The starting design was a 118-residue nanobody, modelled against a lumazine-binding protein from Pseudomonadota with its CDR2, CDR3 and framework gathered around a helix near the target's N-terminus. Because all structures and outcomes here are model predictions, experiments might show different effects on binding. Numbering runs sequentially along each chain and follows no antibody scheme.

Target sequence: MSGTHNDPRFAAVIGVLGRYFDGLYLSDTAILREVFHPKAHYATATEGELLELDMERYFPIVDKRPSPASRGEARADRIVSIEFAGPVTALAKVQCAIGEKAFTDFLSLIFVDGRWQIIAKVFHYDIQQQG

Starting nanobody: EVQLQASGGGLVQPGGSLRLSCAASGITVSKYVMSWYRQAPGKQREVVATILTNGFTYYQDSVEGRFTISRDMAKNTVYLQMNSLKPEDTAVYFCNAVDPKNQDEDYWGQGTQVTVSS

Structure prediction before any mutation:
């Protein structure tokens, strides 16, 4: 894990990212609501077209899929980097796996109401190949 | 009153090992994001290792593979096992606790000195 190591809020962001990973692993939108700002955006062009969602459209997708936990999948969560711009803005690059998809997420975070919250999730996934 | 008591520092030769302890009172370590930070002379304090409430761990690149953060729930204590120590690991090490529900309130322990010198 790399980034701006000397920021005293580094541990707080790591904590939020850990909850994010838990929410995805369990497909638990109650957990995801703790870490996403209500006005957050979800976006990808991995399949060639823009897919853009607000949280009201993203969370039902999570609710409807079988969780990695229910399938007994191993956790593959990784925090690649965390960088800060001033006291209330951060950018995190993270990785996780859901089924055969290996995700790399760029998460923009803001500090409001006493906690770090994800305000944008922009991502790419690769299909995991057997080696 | 929340108290974090860091201990276990000392003088060690390069390649040696130390185990730091952070005994907590006034909080339960499993409910907090627990971290070790360090501050070398003339440098800013930096995070070295973090253990989350769910037990997952994250490390700064310069210590990954050499340092291990862990906790003992019965003793309400967080540890930092430091192996293959290098002169650049010389610093005062601090224990930190962050409440995941109120992240602008965190707690710091007093530092413990680690010196790696031949």
């Amino acid at each position: 894990m790399s980034g701006t190591h000397n920021d005293p809020r580094f541990a707080a962001v790591i904590g939020v990212l850990g909850r994010y990973f838990d929410g995805l692993y369990l497909s638990d939108t109650a957990i995801l609501r703790e870490v996403f700002h209500p006005k957050a955006h979800y976006a990808t062009a991995t399949e060639g077209e823009l897919l853009e969602l607000d949280m009201e459209r993203y969370f039902p997708i999570v609710d409807k899929r079988p969780s990695p936990a229910s399938r007994g999948e191993a956790r593959a969560d990784r925090i690649v980097s965390i960088e800060f711009a001033g006291p209330v803005t951060a950018l995190a690059k993270v990785q996780c796996a859901i089924g055969e998809k290996a995700f790399t997420d760029f998460l923009s975070l803001i500090f409001v109401d006493g906690r770090w919250q994800i305000i944008a999730k922009v991502f790419h996934y690769d299909i995991q190949q057997q080696g | 009153e929340v108290q974090l008591q860091a201990s276990g520092g000392g003088l060690v030769q390069p390649g040696g090992s130390l185990r730091l302890s952070c005994a907590a009172s006034g909080i339960t370590v499993s409910k907090y994001v627990m971290s070790w930070y360090r501050q070398a002379p003339g440098k800013q304090r930096e995070v070295v290792a973090t253990i989350l409430t769910n037990g997952f761990t994250y490390y700064q690149d310069s210590v990954e593979g050499r340092f291990t953060i862990s906790r003992d729930m019965a003793k309400n204590t967080v540890y930092l096992q430091m192996n293959s120590l290098k002169p650049e690991d010389t610093a005062v090490y601090f224990c930190n606790a962050v409440d995941p529900k109120n992240q602008d309130e965190d707690y710091w322990g007093q530092g413990t000195q680690v010196t790696v010198s031949s």

In CDR2, the binder's Thr50, Leu52 and Tyr58 lay against target Ile14, while Asn54 hydrogen-bonded to target Asp22. In CDR3, Gln103 rested on target Ala12 and Arg115 and hydrogen-bonded to the backbone of Gly114 and Trp116. Framework residues met the target's N-terminal segment. Each trial added mutations to the incumbent, the best design up to that point.

Trial 1 combined Y58L, Y59F, V98Y and D104S, and the modelled interaction became far weaker. Binder Tyr58 had covered target Met1, Ile14 and Ile79, Tyr59 had grazed Met1, Val98 had met Ala12, and Asp104 had met Phe111. The variant could not be placed reliably, and no single mutation could be blamed.

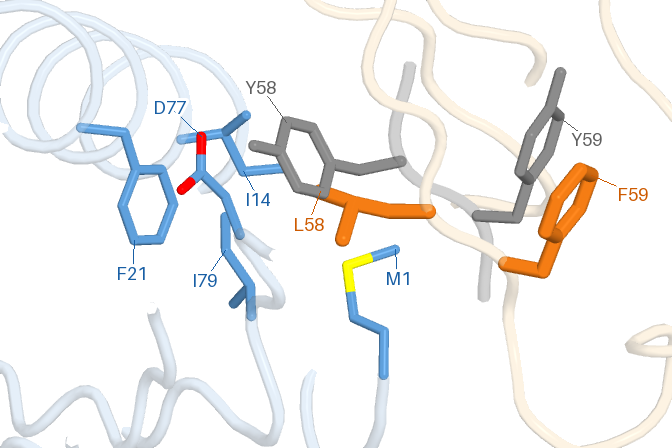
Y58L and Y59F near target Met1, Ile14 and Ile79, with old side chains gray, new ones orange and target residues blue. Each close-up shows one of several predicted models, with close polar atoms joined by dashes; some don't hold up in repeat predictions, and the text doesn't count them.

Trial 2, L52I with Y59H, left the modelled interaction essentially unchanged. Binder Ile52 kept the contact with target Ile14 and added Gly18, while His59 made no lasting contact. The helix apparently accepted either aliphatic isomer.

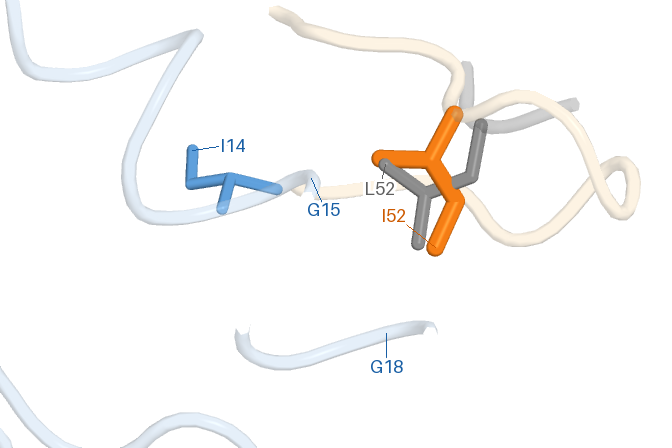
L52I beside target Ile14, Gly15 and Gly18.

In trial 3, L52F alone made the modelled interaction much weaker. Where the binder's leucine had rested on target Ile14, phenylalanine yielded no dependable binding position. A rigid ring probably needed more room than was available so close to the helix.

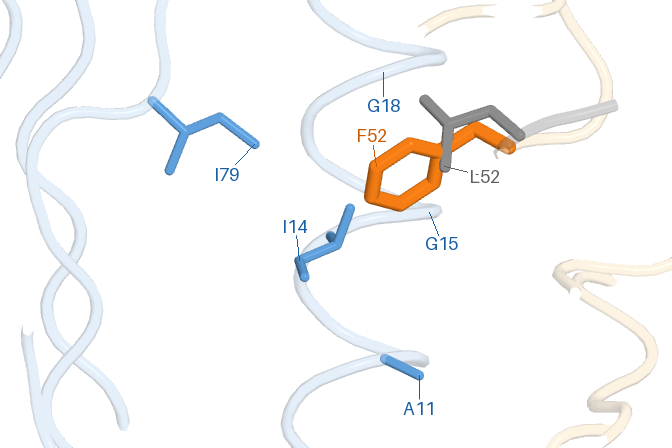
L52F, overlaid on the earlier pose, near target Ile14, Gly15 and Gly18.

Trial 4 paired V33S with Q103R and greatly weakened the modelled interaction. No convincing complex emerged. Serine in CDR1 may have given up nonpolar contact with target Ala11, and arginine would have replaced a well-connected glutamine with a positive charge beside target Arg115. Either could have been responsible.

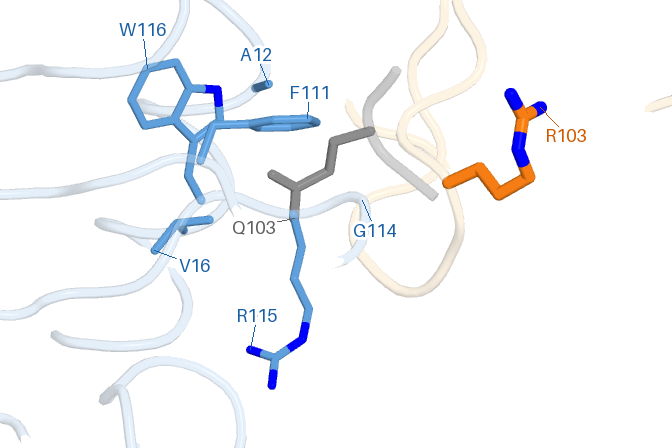
Q103R, overlaid on the earlier pose, near target Ala12, Gly114, Arg115 and Trp116.

With L52A in trial 5, the modelled interaction got stronger. Binder Ala52 left target Ile14 and only brushed Gly15, but Asn54 gained a hydrogen bond to the Gly18 backbone, and Phe56 gained contact with Gly18 and Phe21. Binder Asp61 lost some of its hold on Met1. The smaller side chain may have let CDR2 settle closer to the helix, and this variant became the incumbent.

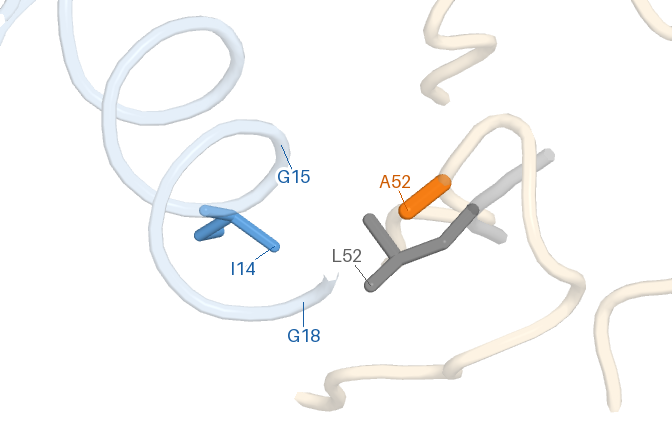
L52A beside target Ile14, Gly15 and Gly18.

Trial 6 introduced D104L and D106Y in CDR3, strengthening the modelled interaction. Binder Leu104 lay against target Phe111 and Gly114, and Tyr106 reached Pro8, where the aspartate had made no steady contact. Binder Val98 also met Pro8, although Tyr58 lost Phe10. Nonpolar surfaces plausibly suited these partners better than carboxylates did. The two mutations were not separated, and both were carried forward.

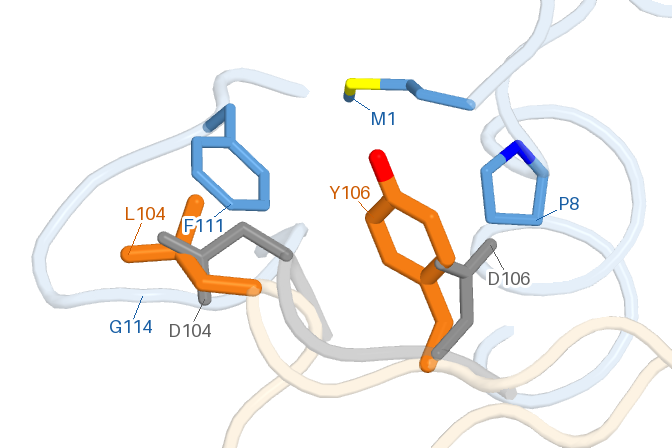
D104L and D106Y near target Pro8, Phe111 and Gly114.

S35K and Y106E, in trial 7, left the modelled interaction far weaker. The binder's Ser35 had skimmed target Ala11 and Tyr106 had covered Pro8, but the variant had no reliable pose. Burying a long, charged lysine could have been costly, as could losing the ring against proline.

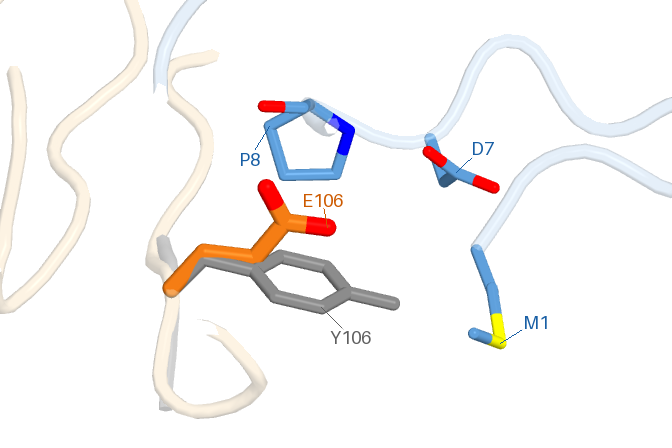
Y106E, overlaid on the earlier pose, near target Asp7 and Pro8.

Trial 8 brought together V33I, A52I, N54S and F56W, and the modelled interaction grew stronger. Binder Ile33 kept contact with target Gly15 but not Ala11, and Ile52 lay against Gly18 and Arg19. Ser54 retained the hydrogen bond to Asp22 while giving up the one to Gly18. Trp56 left Ile14, kept Gly18, Phe21 and Ile79, and hydrogen-bonded to Asp77, which a phenylalanine ring cannot do. Binder Asp61 also formed a salt bridge with target Arg78. The gain belonged to the set as a whole, which defined the new incumbent.

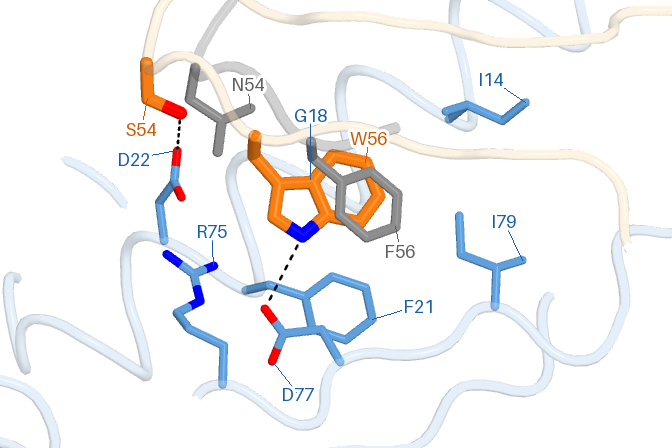
F56W and N54S near target Gly18, Phe21, Asp22, Asp77 and Ile79.

L104W, in trial 9, made no appreciable difference to the modelled interaction. The binder's tryptophan touched target Gly114 as well as Phe111, and Gln103 also reached Phe111. The site seemed to have room for a large ring without rewarding it, so leucine stayed.

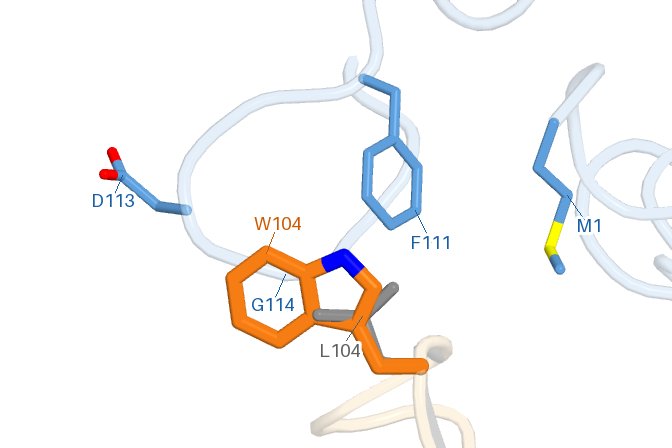
L104W beside target Phe111 and Gly114.

Trial 10 tested S54I with N96Q, and the modelled interaction weakened sharply. Binder Ile54 still touched target Asp22 but could not hydrogen-bond to it, while Gln96 only grazed Asp7, Pro8 and Ala11. The salt bridge to Arg78 disappeared, as did a hydrogen bond from binder Trp108 to the Asn6 backbone. Leaving the Asp22 carboxylate against a nonpolar group was a likely cost, though N96Q may have contributed.

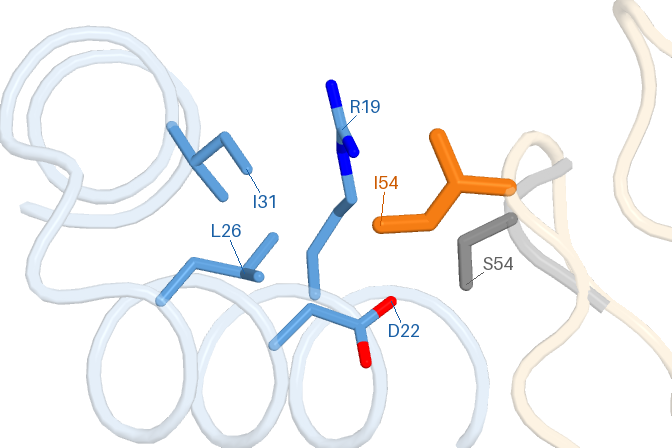
S54I near target Arg19 and Asp22.

In trial 11, I33R, S54D, N96D and Y106W together produced a much weaker modelled interaction. The complex could not be modelled with confidence. On the earlier arrangement, binder Arg33 would have crowded target Gly15, Asp54 would have faced the like charge of Asp22, and Asp96 would have sat near nonpolar Pro8 and Ala11. Their effects could not be distinguished from that of the larger ring at 106.

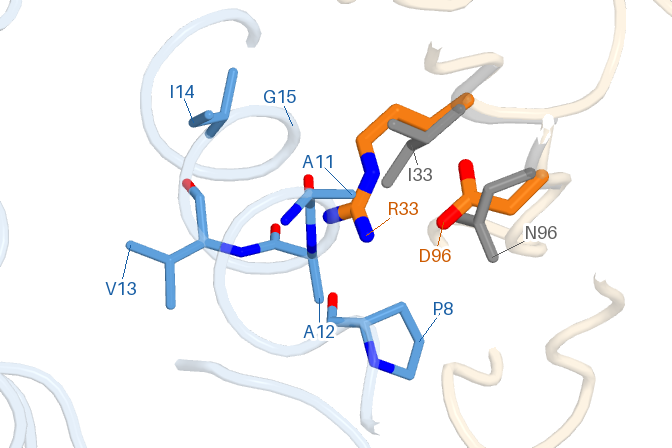
I33R and N96D, overlaid on the earlier pose, near target Pro8, Ala11 and Gly15.

Trial 12 applied I33N, I52A, W56M and Q103G, and the modelled interaction was far weaker. No credible pose remained. The replaced side chains had contacted the target helix at Gly15, Gly18, Arg19 and Phe21, along with Asp77 and the region around Arg115. Alanine at binder position 52 had helped earlier, which suggested that the other mutations or the changed surroundings mattered.

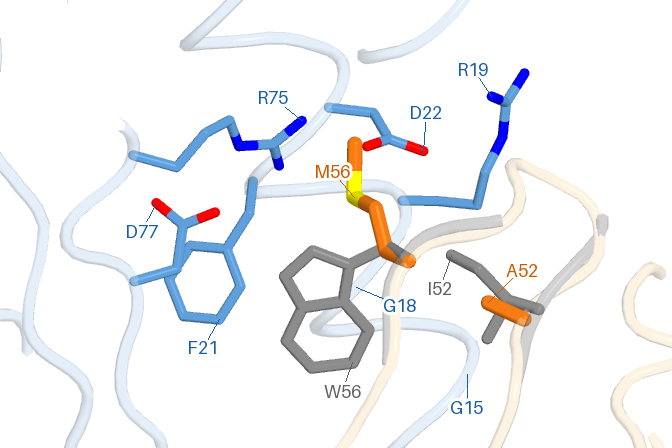
W56M and I52A, overlaid on the earlier pose, near target Gly18, Arg19, Phe21 and Asp77.

The modelled interaction held steady with Y58F and Y106V in trial 13. Binder Phe58 kept target Ile14 and Ile79 and added Met1, and Val106 still met Pro8. Neither tyrosine hydroxyl appeared essential, and a smaller nonpolar group seemed adequate at 106. The incumbent was retained.

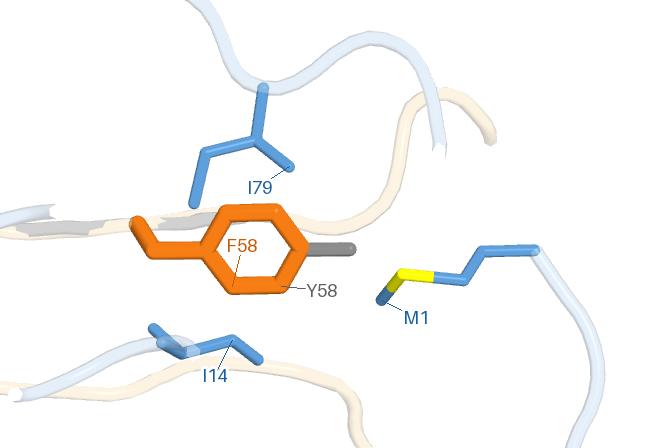
Y58F near target Met1, Ile14 and Ile79.

Trial 14, W56A with L104Y, also left the modelled interaction about the same. Binder Ala56 lost the tryptophan's contacts, including the Asp77 hydrogen bond, and merely brushed target Asp22. However, binder Tyr58 picked up Gly18 and Phe21, and Tyr104 covered Phe111 and Gly114. The neighbouring ring at 58 may have compensated, so Trp56 was not indispensable in this setting.

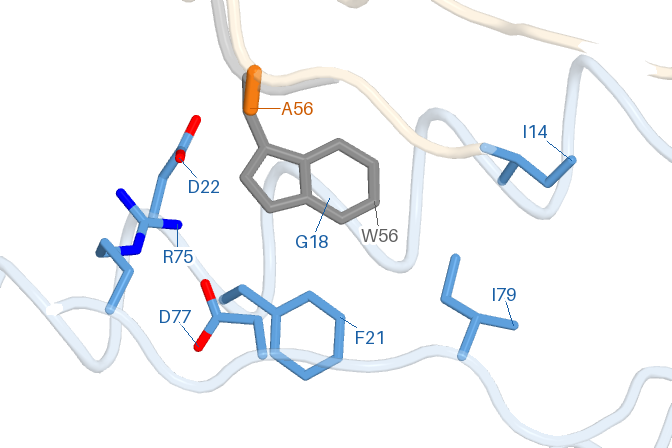
W56A near target Gly18, Phe21, Asp22 and Asp77.

T53G and N102D had little effect on the modelled interaction in trial 15. Binder position 53 lost a faint contact with target Arg19, and position 102 continued to skim Gly114. Both lay at the margin of the interface, which probably explained the tolerance.

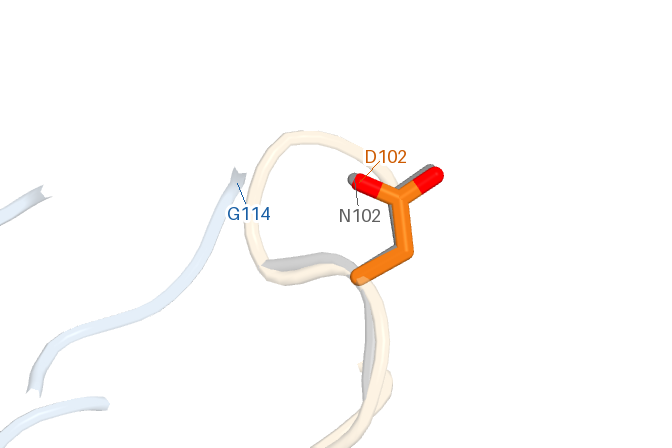
N102D beside target Gly114.

Trial 16 made the conservative mutations I33V and L104I, with no clear change in the modelled interaction. Binder Val33 still lay on target Gly15 and Ile104 on Phe111. Nonpolar character seemed to matter more than exact shape.

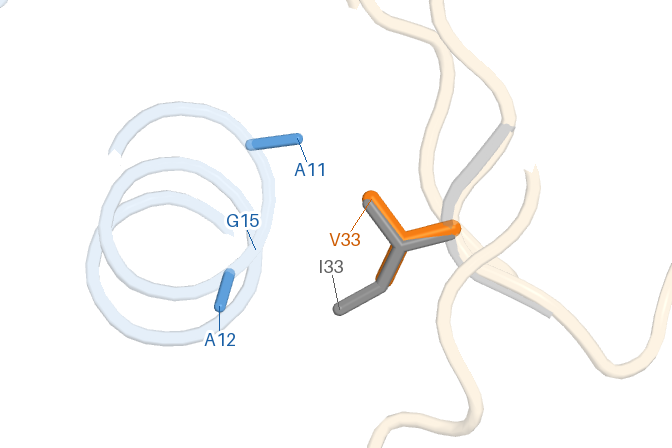
I33V near target Ala11, Ala12 and Gly15.

After P100L in trial 17, the modelled interaction was comparable to the incumbent's. The binder's proline had scarcely reached target Arg115, whereas leucine lay against Val16 and Arg19. The contacts did not explain why this added surface brought no benefit.

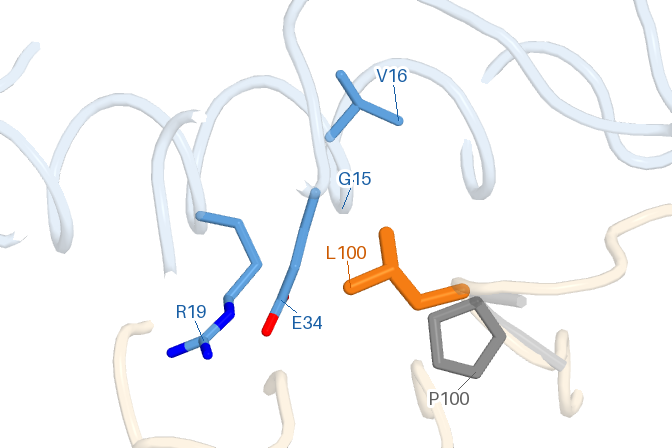
P100L near target Val16 and Arg19.

Trial 18 combined I52L and T53S, and the modelled interaction stayed level. Binder Leu52 kept target Gly18 and exchanged Arg19 for Gly15, while Ser53 made no persistent contact. Binder Trp56 shifted from Ile79 to Ile14, and the Arg78 salt bridge was lost, suggesting that this bridge was dispensable.

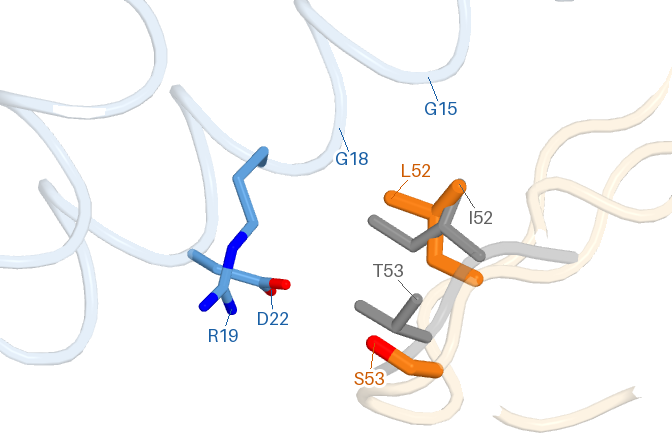
I52L and T53S near target Gly15, Gly18, Arg19 and Asp22.

The best design overall was the one from trial 8, which differed from the start by V33I, L52I, N54S, F56W, D104L and D106Y. Its interface was predicted with confidence, and its modelled interaction was far stronger than that of the starting nanobody.

Final nanobody: EVQLQASGGGLVQPGGSLRLSCAASGITVSKYIMSWYRQAPGKQREVVATIITSGWTYYQDSVEGRFTISRDMAKNTVYLQMNSLKPEDTAVYFCNAVDPKNQLEYYWGQGTQVTVSS

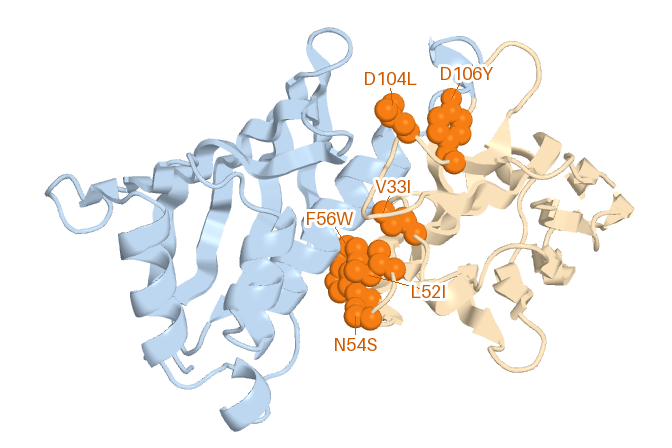
The final complex, with the target pale blue, the binder pale orange and side chains that differ from the start shown as orange spheres.

Taken together, the predictions favored close nonpolar coverage of the target helix. That meant valine or isoleucine at binder position 33 against target Gly15, an aliphatic residue at 52, and an aromatic ring at 58 over Ile14 and Ile79. Tryptophan at 56 covered Gly18 and Phe21 but could be replaced. A small hydrogen-bond donor at 54 suited target Asp22. In CDR3, the predictions favored hydrophobic residues at 104 and 106 against target Phe111 and Pro8, and every improved design kept Gln103 for its contacts around Gly114 and Trp116. The clearest choice to avoid was phenylalanine at 52. Polar or charged residues at 33, lysine at 35, isoleucine or aspartate at 54, and replacement of Gln103 also accompanied much weaker predicted binding, though only in combination with other mutations.